# Design review: a helical minibinder against an SRPBCC family protein

The target is an SRPBCC family protein from Actinomycetes, possibly a single domain of it.

Target sequence: MAVTRRVMRGVTPEAVFDVLRDGRTYADWVVGTRAIRVVEAGWPEPGTALHYTIGYGLLRKDDETRATAYEPGRRLEMEAKAWPAGSARIELRAEPVQDGTLVSIEEHPVRGFGALVHNPVLDLSIKIRNLETLRRLERQALRRA

Starting binder, 63 residues: DLLEALLKSFNGPYGPEVFAYFLTNIMMVIEDYRDDGGDFEELFEIIIEAFEEEEEEEEEEEQ

Modelled complex:
């Protein structure tokens, strides 16, 4: 239950979604993603998945995220495995604003410990990770603009 | 104020589990910063920004 948002100046919703459509880029902008092992054909159409390796240092885990809703240029929703355990529903939205695009990540734990506990410090940690993720997404989008 | 919030949560119910999730997220951010050649000033700014957003959300929920 954390919402993180960033106004990306000089970036269009199309540029953001060009990055999101390219499953190979997720290792470059999603914090903690060490590698993309498989991009299923048709990513991010609902039902398709990315298979990735997440971790830090010598600790690594192979996992997946699966797209559950896709509105090009506006919204991507997916269910990802939450490390260290559980899963979360993640929704990325892009809305045009005066000087750019407002991009938001909403992360809602749906299984495991995180779904049972509403804790501001847990939400804070998710926001820290997602703020950096959005800063990296912006850099990727600017490179493609 | 940030330190007080952290200590309250880590010493409260489910403290070890909250700490594990917090640590995992922070370590991933730190690792990516170090890999990119970033500095801790930028990381600190992100932490401050996130904390301020969380405080705003708590105030809205209380109203």
């Amino acid at each position: 239950m954390a919402v993180t948002r960033r106004v990306m100046r000089g970036v269009t919703p199309e540029a953001v979604f060009d990055v999101l459509r390219d499953g190979r880029t997720y290792a470059d902008w999603v914090v903690g993603t060490r590698a993309i092992r498989v991009v299923e054909a048709g990513w991010p159409e609902p039902g398709t998945a990315l298979h990735y390796t997440i971790g830090y240092g010598l600790l690594r885990k192979d996992d997946e995220t699966r797209a559950t809703a896709y509105e090009p240029g506006r919204r991507l929703e997916m269910e990802a495995k939450a490390w260290p355990a559980g899963s979360a529903r993640i929704e990325l939205r892009a809305e045009p604003v005066q000087d750019g695009t407002l991009v938001s990540i909403e992360e809602h734990p749906v299984r495991g410990f995180g779904a049972l506990v509403h804790n501001p410090v847990l939400d804070l940690s998710i926001k820290i990770r997602n703020l950096e993720t959005l800063r990296r997404l912006e850099r990727q989008a600017l490179r493609r603009a | 104020d940030l330190l007080e919030a952290l200590l309250k949560s880590f010493n409260g119910p489910y403290g070890p589990e909250v700490f594990a999730y917090f640590l995992t997220n922070i370590m991933m951010v730190i690792e990516d910063y170090r890999d990119d050649g970033g500095d801790f000033e930028e990381l600190f700014e992100i932490i401050i920004e996130a904390f301020e957003e969380e405080e705003e959300e708590e105030e809205e929920e209380e109203q």

Every verdict on binding here comes from a prediction, and the structures too are computed rather than measured.

The binder has three helices. The first rests against target Val121. The second runs from target Phe113 past Ile128 and Tyr56, ending in acidic residues that pair with target Arg34 and Arg136. The third follows the target helix bearing Leu124, Lys127 and Leu131. All substitutions are in the binder, and each mutant is built on the best design so far.

## Along the target helix

The binder is first modified through V18W and I46E, and its predicted affinity falls. Binder Val18 originally sits against target Phe113, Asn119 and Val121, while binder Ile46 covers target Ile128 and Leu131. A bulky indole could crowd the first site and a carboxylate may suit the second poorly, but the mutant cannot be placed reliably enough to tell. Both are dropped.

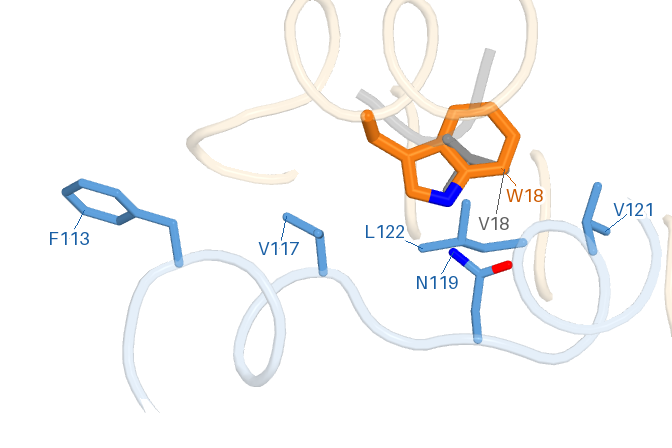
V18W near target Phe113, Asn119 and Val121, with the old side chain gray, the new one orange and target residues blue. Each close-up shows one of several predicted models, with close polar atoms joined by dashes; only those that persist from model to model count as bonds in the text.

With Y21F, F51Y and E54M, the modelled grip tightens, and all three carry forward. Binder Phe21 gives up the tyrosine's hydrogen bond to the target Ala85 backbone and lies against target Leu122 and Ile126. Binder Tyr51 stays on target Leu124. Met54 removes a binder charge beside target Asp123 and spreads across target Pro120, Leu124 and Lys127. Trading repulsion for packing plausibly helps, though no substitution is isolated.

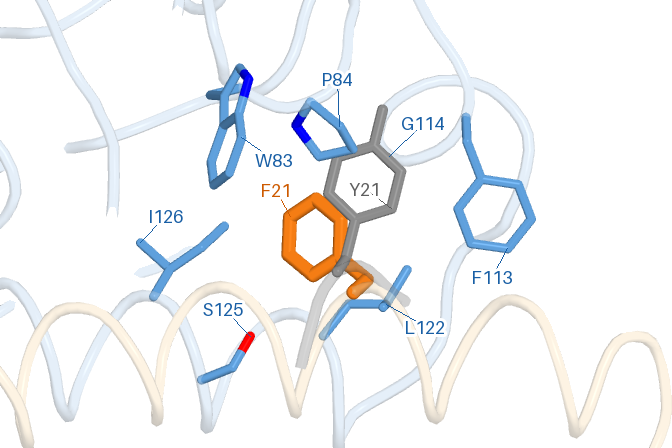
Y21F among target Pro84, Phe113, Leu122 and Ile126.

Set against the best design so far, S9N, I26V, Y33A and E57D compute as equivalent and are not kept. Binder Asn9 preserves the hydrogen bond to target Asn119, and binder Asp57 the salt bridges to target Arg5 and Lys127. The smaller Val26 and Ala33 largely withdraw from the target, at no evident net cost.

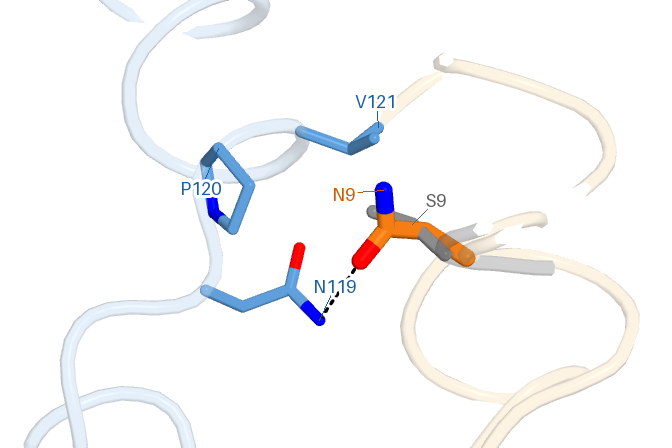
S9N beside target Asn119, Pro120 and Val121.

## The arginine patch and the Val121 end

G38E likely makes a better binder and is retained. The binder's loop glycine has no lasting contact, whereas glutamate forms a salt bridge with target Arg139. As the only substitution, it earns the credit, probably by complementing this basic patch.

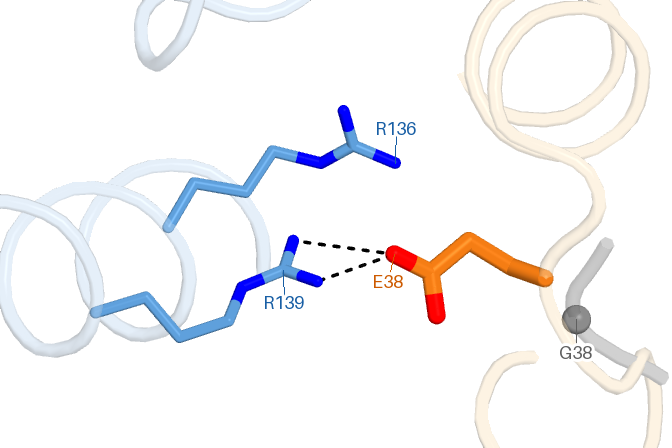
G38E with target Arg136 and Arg139.

When the binder takes L6D, V18Y, E42Q and I46K, its predicted affinity falls sharply, and the set is discarded. Binder Asp6 loses target Leu124 and brings charge to a nonpolar surface. Binder Tyr18 hydrogen-bonds to the target Val117 backbone but loses packing with target Phe113, Val121 and Leu122. Binder Gln42 forfeits a salt bridge to target Arg135, and binder Lys46, although paired with target Glu132, sits near that same positive arginine. Any of these could contribute.

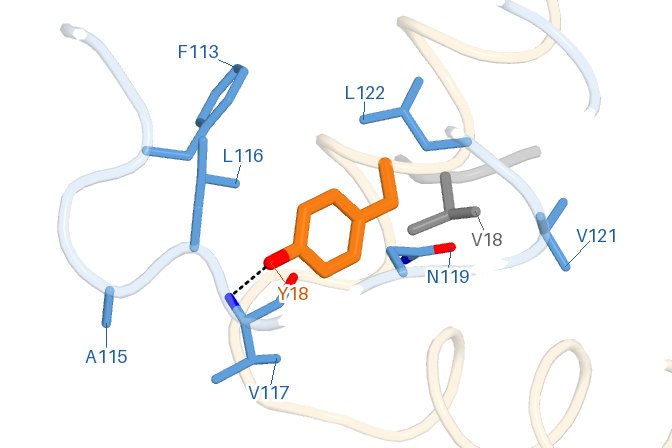
V18Y amid target Phe113, Val117, Asn119, Val121 and Leu122.

The computed grip of the D36A, E42D mutant neither tightens nor loosens, so neither is adopted. These positions lose their salt bridges to target Arg136 and Arg135, respectively. Binder Glu38 picks up target Arg136, which may compensate.

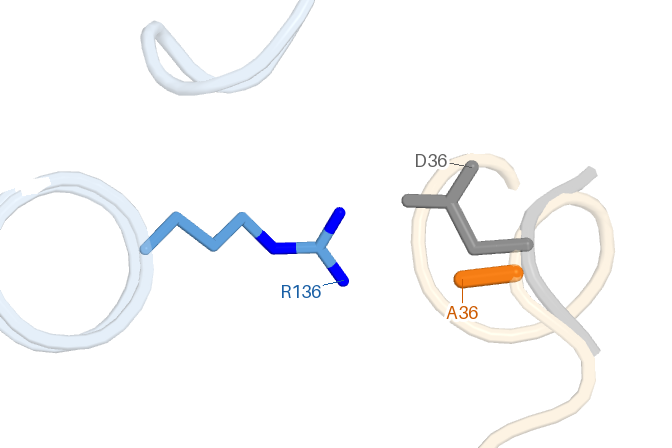
D36A next to target Arg136.

Compared with the best design so far, L6F, D35E, E42D and E49S are predicted to be equivalent and are left behind. Binder Phe6 keeps target Val121 but loses Pro120 and Leu124, which binder Ala5 and Leu2 now reach. Binder Glu35 still pairs with target Arg34, while the shortened side chains at 42 and 49 only graze target Arg135 and Leu131.

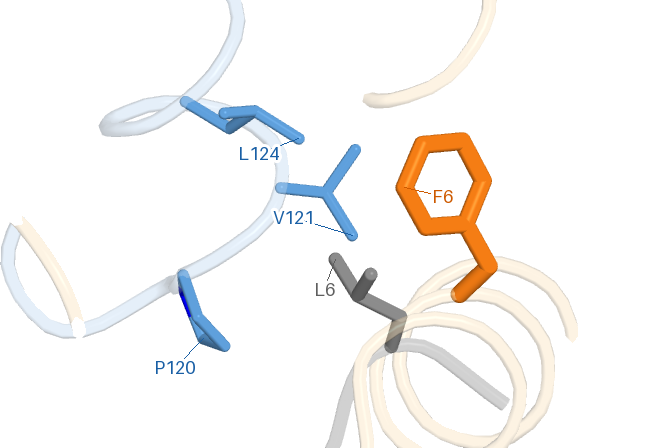
L6F by target Pro120, Val121 and Leu124.

## The target loops and strands facing the second helix

E17Q with E49Q is expected to bind better, and both stay. The glutamines touch the same target residues as the glutamates, Phe113 and Leu131 respectively. Neutral amides may be easier than charges to hold against these hydrophobic partners. Binder Phe21 and Thr24 also gain contact with target Pro84.

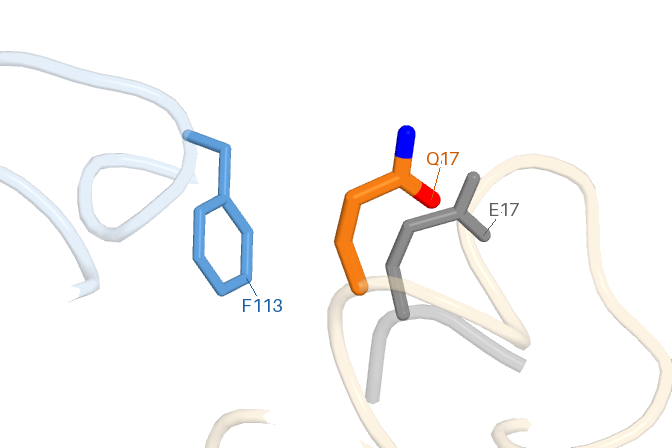
E17Q alongside target Phe113.

The binder is next modified through E31D alone, and its predicted affinity holds steady. Aspartate retains the salt bridge to target Arg34, the contact with Tyr56 and the hydrogen bond to the Gly57 backbone, so either acid appears to reach. Glutamate remains in the design.

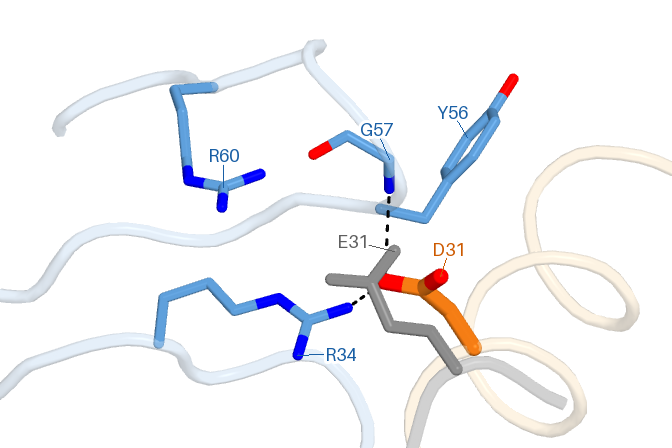
E31D with target Arg34, Tyr56, Gly57 and Arg60.

With Y14E and V29L, the modelled grip tightens, and the pair carries forward. Binder Glu14 settles against target Leu116, which the tyrosine only brushes. Binder Leu29 keeps target Val31 and extends to Glu132. Closer packing at either site could account for the gain.

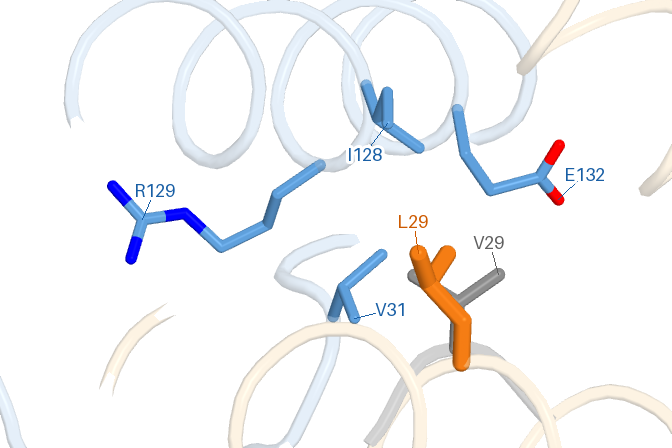
V29L among target Val31, Ile128, Arg129 and Glu132.

Against the best design so far, F21M with T24I computes as worse and is rejected. Binder Met21 holds target Phe113 and Leu122 but loses Ser125 and Ile126. Binder Ile24 holds target Tyr56 but loses Trp83. The ring and the threonine seem to fill this surface better, although their shares cannot be separated.

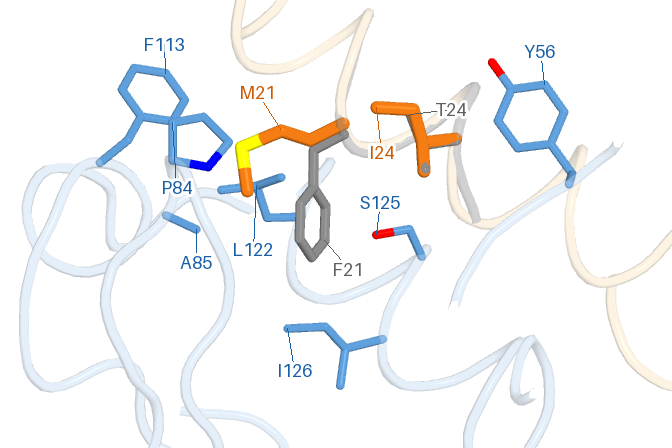
F21M and T24I near target Tyr56, Phe113, Leu122, Ser125 and Ile126.

## The Lys127 face and the Arg34 edge

L29F, D32Y, I46L and M54I likely make a far poorer binder, and none is kept. Beforehand, binder Leu29 and Asp32 meet target Val31, with the aspartate also bonding to target Gly32 and Arg34, while binder Ile46 and Met54 lie along the target helix. No dependable bound arrangement emerges for the mutant, so crowding and lost polar bonds are only possible explanations.

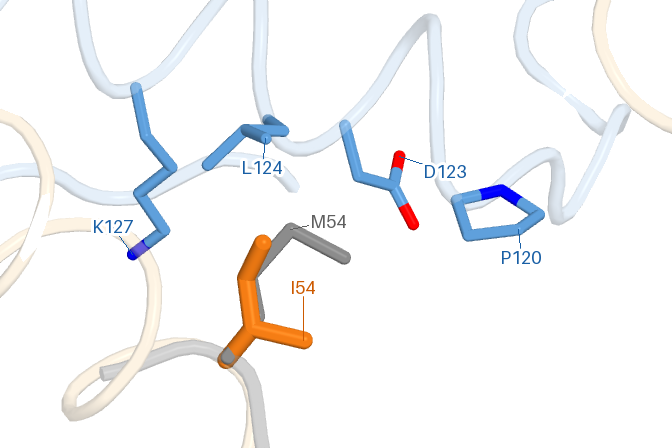
M54I beside target Pro120, Asp123, Leu124 and Lys127.

When D36L and A50Y are introduced, predicted affinity drops steeply, and both are abandoned. Leucine cannot reproduce binder Asp36's salt bridge to target Arg136, and tyrosine replaces a small alanine tucked against target Lys127 and Ile128. The new contacts are uncertain. Since the earlier D36A mutant tolerates losing that bridge, bulk at binder position 50 is the stronger suspect.

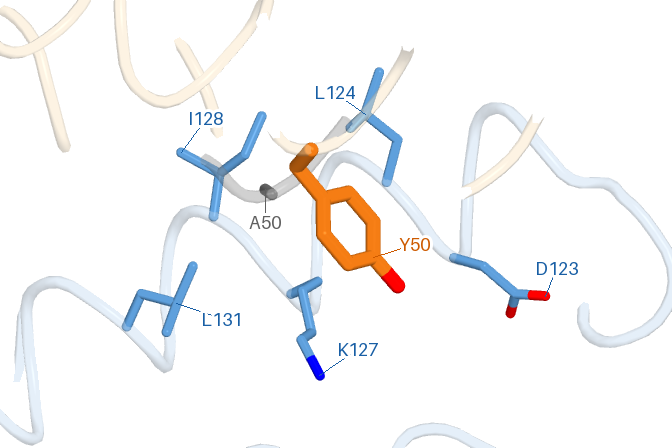
A50Y with target Leu124, Lys127, Ile128 and Leu131.

The computed grip of the L2Y, E31D mutant is about unchanged, and the design stays as it is. Binder Leu2 has no persistent contact, and tyrosine merely skims target Pro120 and Leu124. Binder Asp31 again pairs with target Arg34, though it lacks the glutamate's bridge to target Arg60.

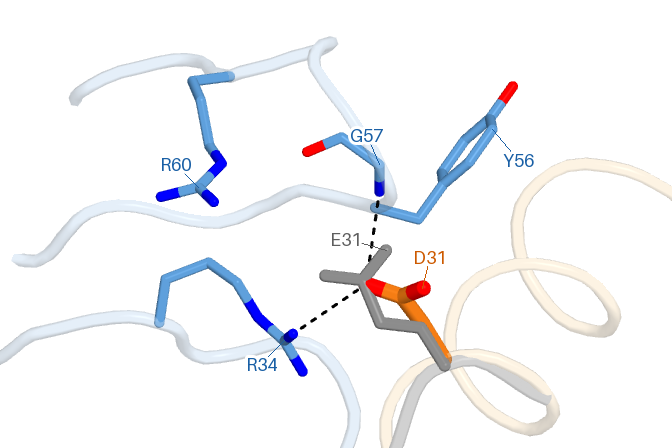
E31D near target Arg34, Tyr56, Gly57 and Arg60.

Relative to the best design so far, F10L, E14N, E42I and A50G are predicted to be better, and all are adopted. Binder Leu10 stays on target Val121, while binder Asn14 lets go of target Leu116. Binder Ile42 lies against target Arg135 in place of a salt bridge. Binder Gly50 only lightly touches target Lys127 and Ile128, where the alanine packs. These contacts do not clearly explain the gain.

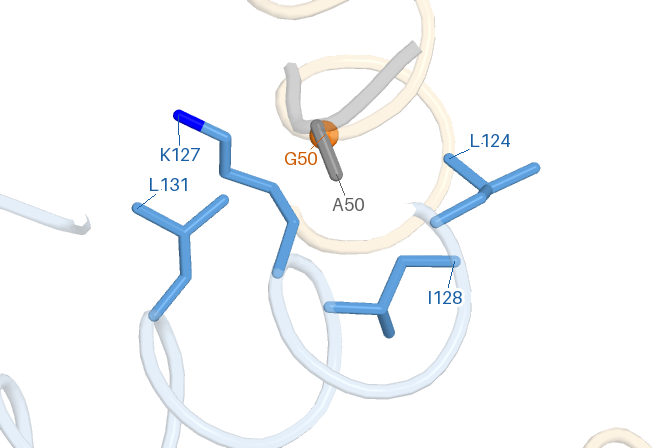
A50G facing target Leu124, Lys127, Ile128 and Leu131.

D32E with E53R is expected to bind far more weakly and is not retained. Binder Glu32 keeps the hydrogen bond to the target Gly32 backbone, but leaves target Val31 and swaps Arg34 for Arg136. Binder Arg53 loses the salt bridge to target Lys127 and instead hydrogen-bonds to the target Arg5 backbone. The longer acid, the charge reversal or both may be responsible.

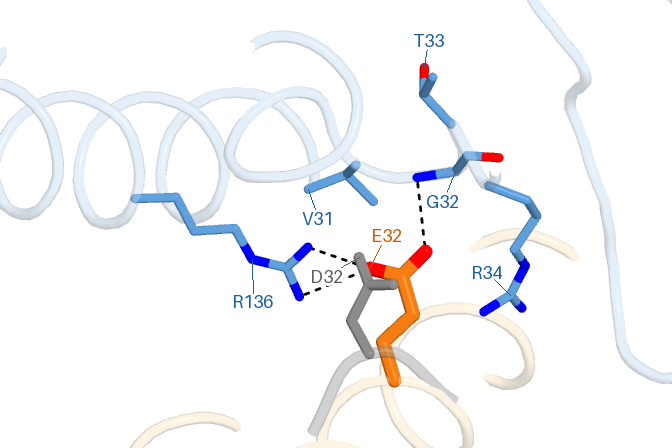
D32E among target Val31, Gly32, Arg34 and Arg136.

## The whole interface

The best design overall carries F10L, Y14N, E17Q, Y21F, V29L, G38E, E42I, E49Q, A50G, F51Y and E54M. It is predicted to bind far better than the start, with a confidently modelled interface.

Final binder: DLLEALLKSLNGPNGPQVFAFFLTNIMMLIEDYRDDGEDFEILFEIIIQGYEEMEEEEEEEEQ

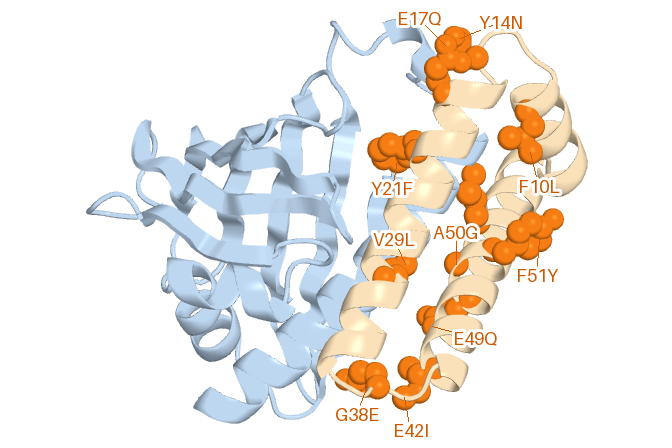
The final complex, with the target pale blue, the binder pale orange and side chains that differ from the start as orange spheres.

The predictions favor a largely nonpolar binder surface along the target helix from Pro120 to Leu131. On the binder, that means leucine at 6, compact valine at 18, phenylalanine at 21, methionine at 54 and a very small residue at 50. Nearby, they favor leucine at 29 and neutral amides at 17 and 49.

Around this core, they favor binder acids facing target bases: either acid at 31 and aspartate at 32 for target Arg34, glutamate at 38 for target Arg139, and acids at 53 and 57 for target Lys127. Salt bridges from binder positions 36 and 42 appear dispensable.

They disfavor mutants with large aromatics at binder positions 18 or 50, charge at 6 or 46, a replacement for Asp32, or arginine at 53. Only G38E yields a predicted gain in isolation, so most of these preferences are inferred from substitutions made together.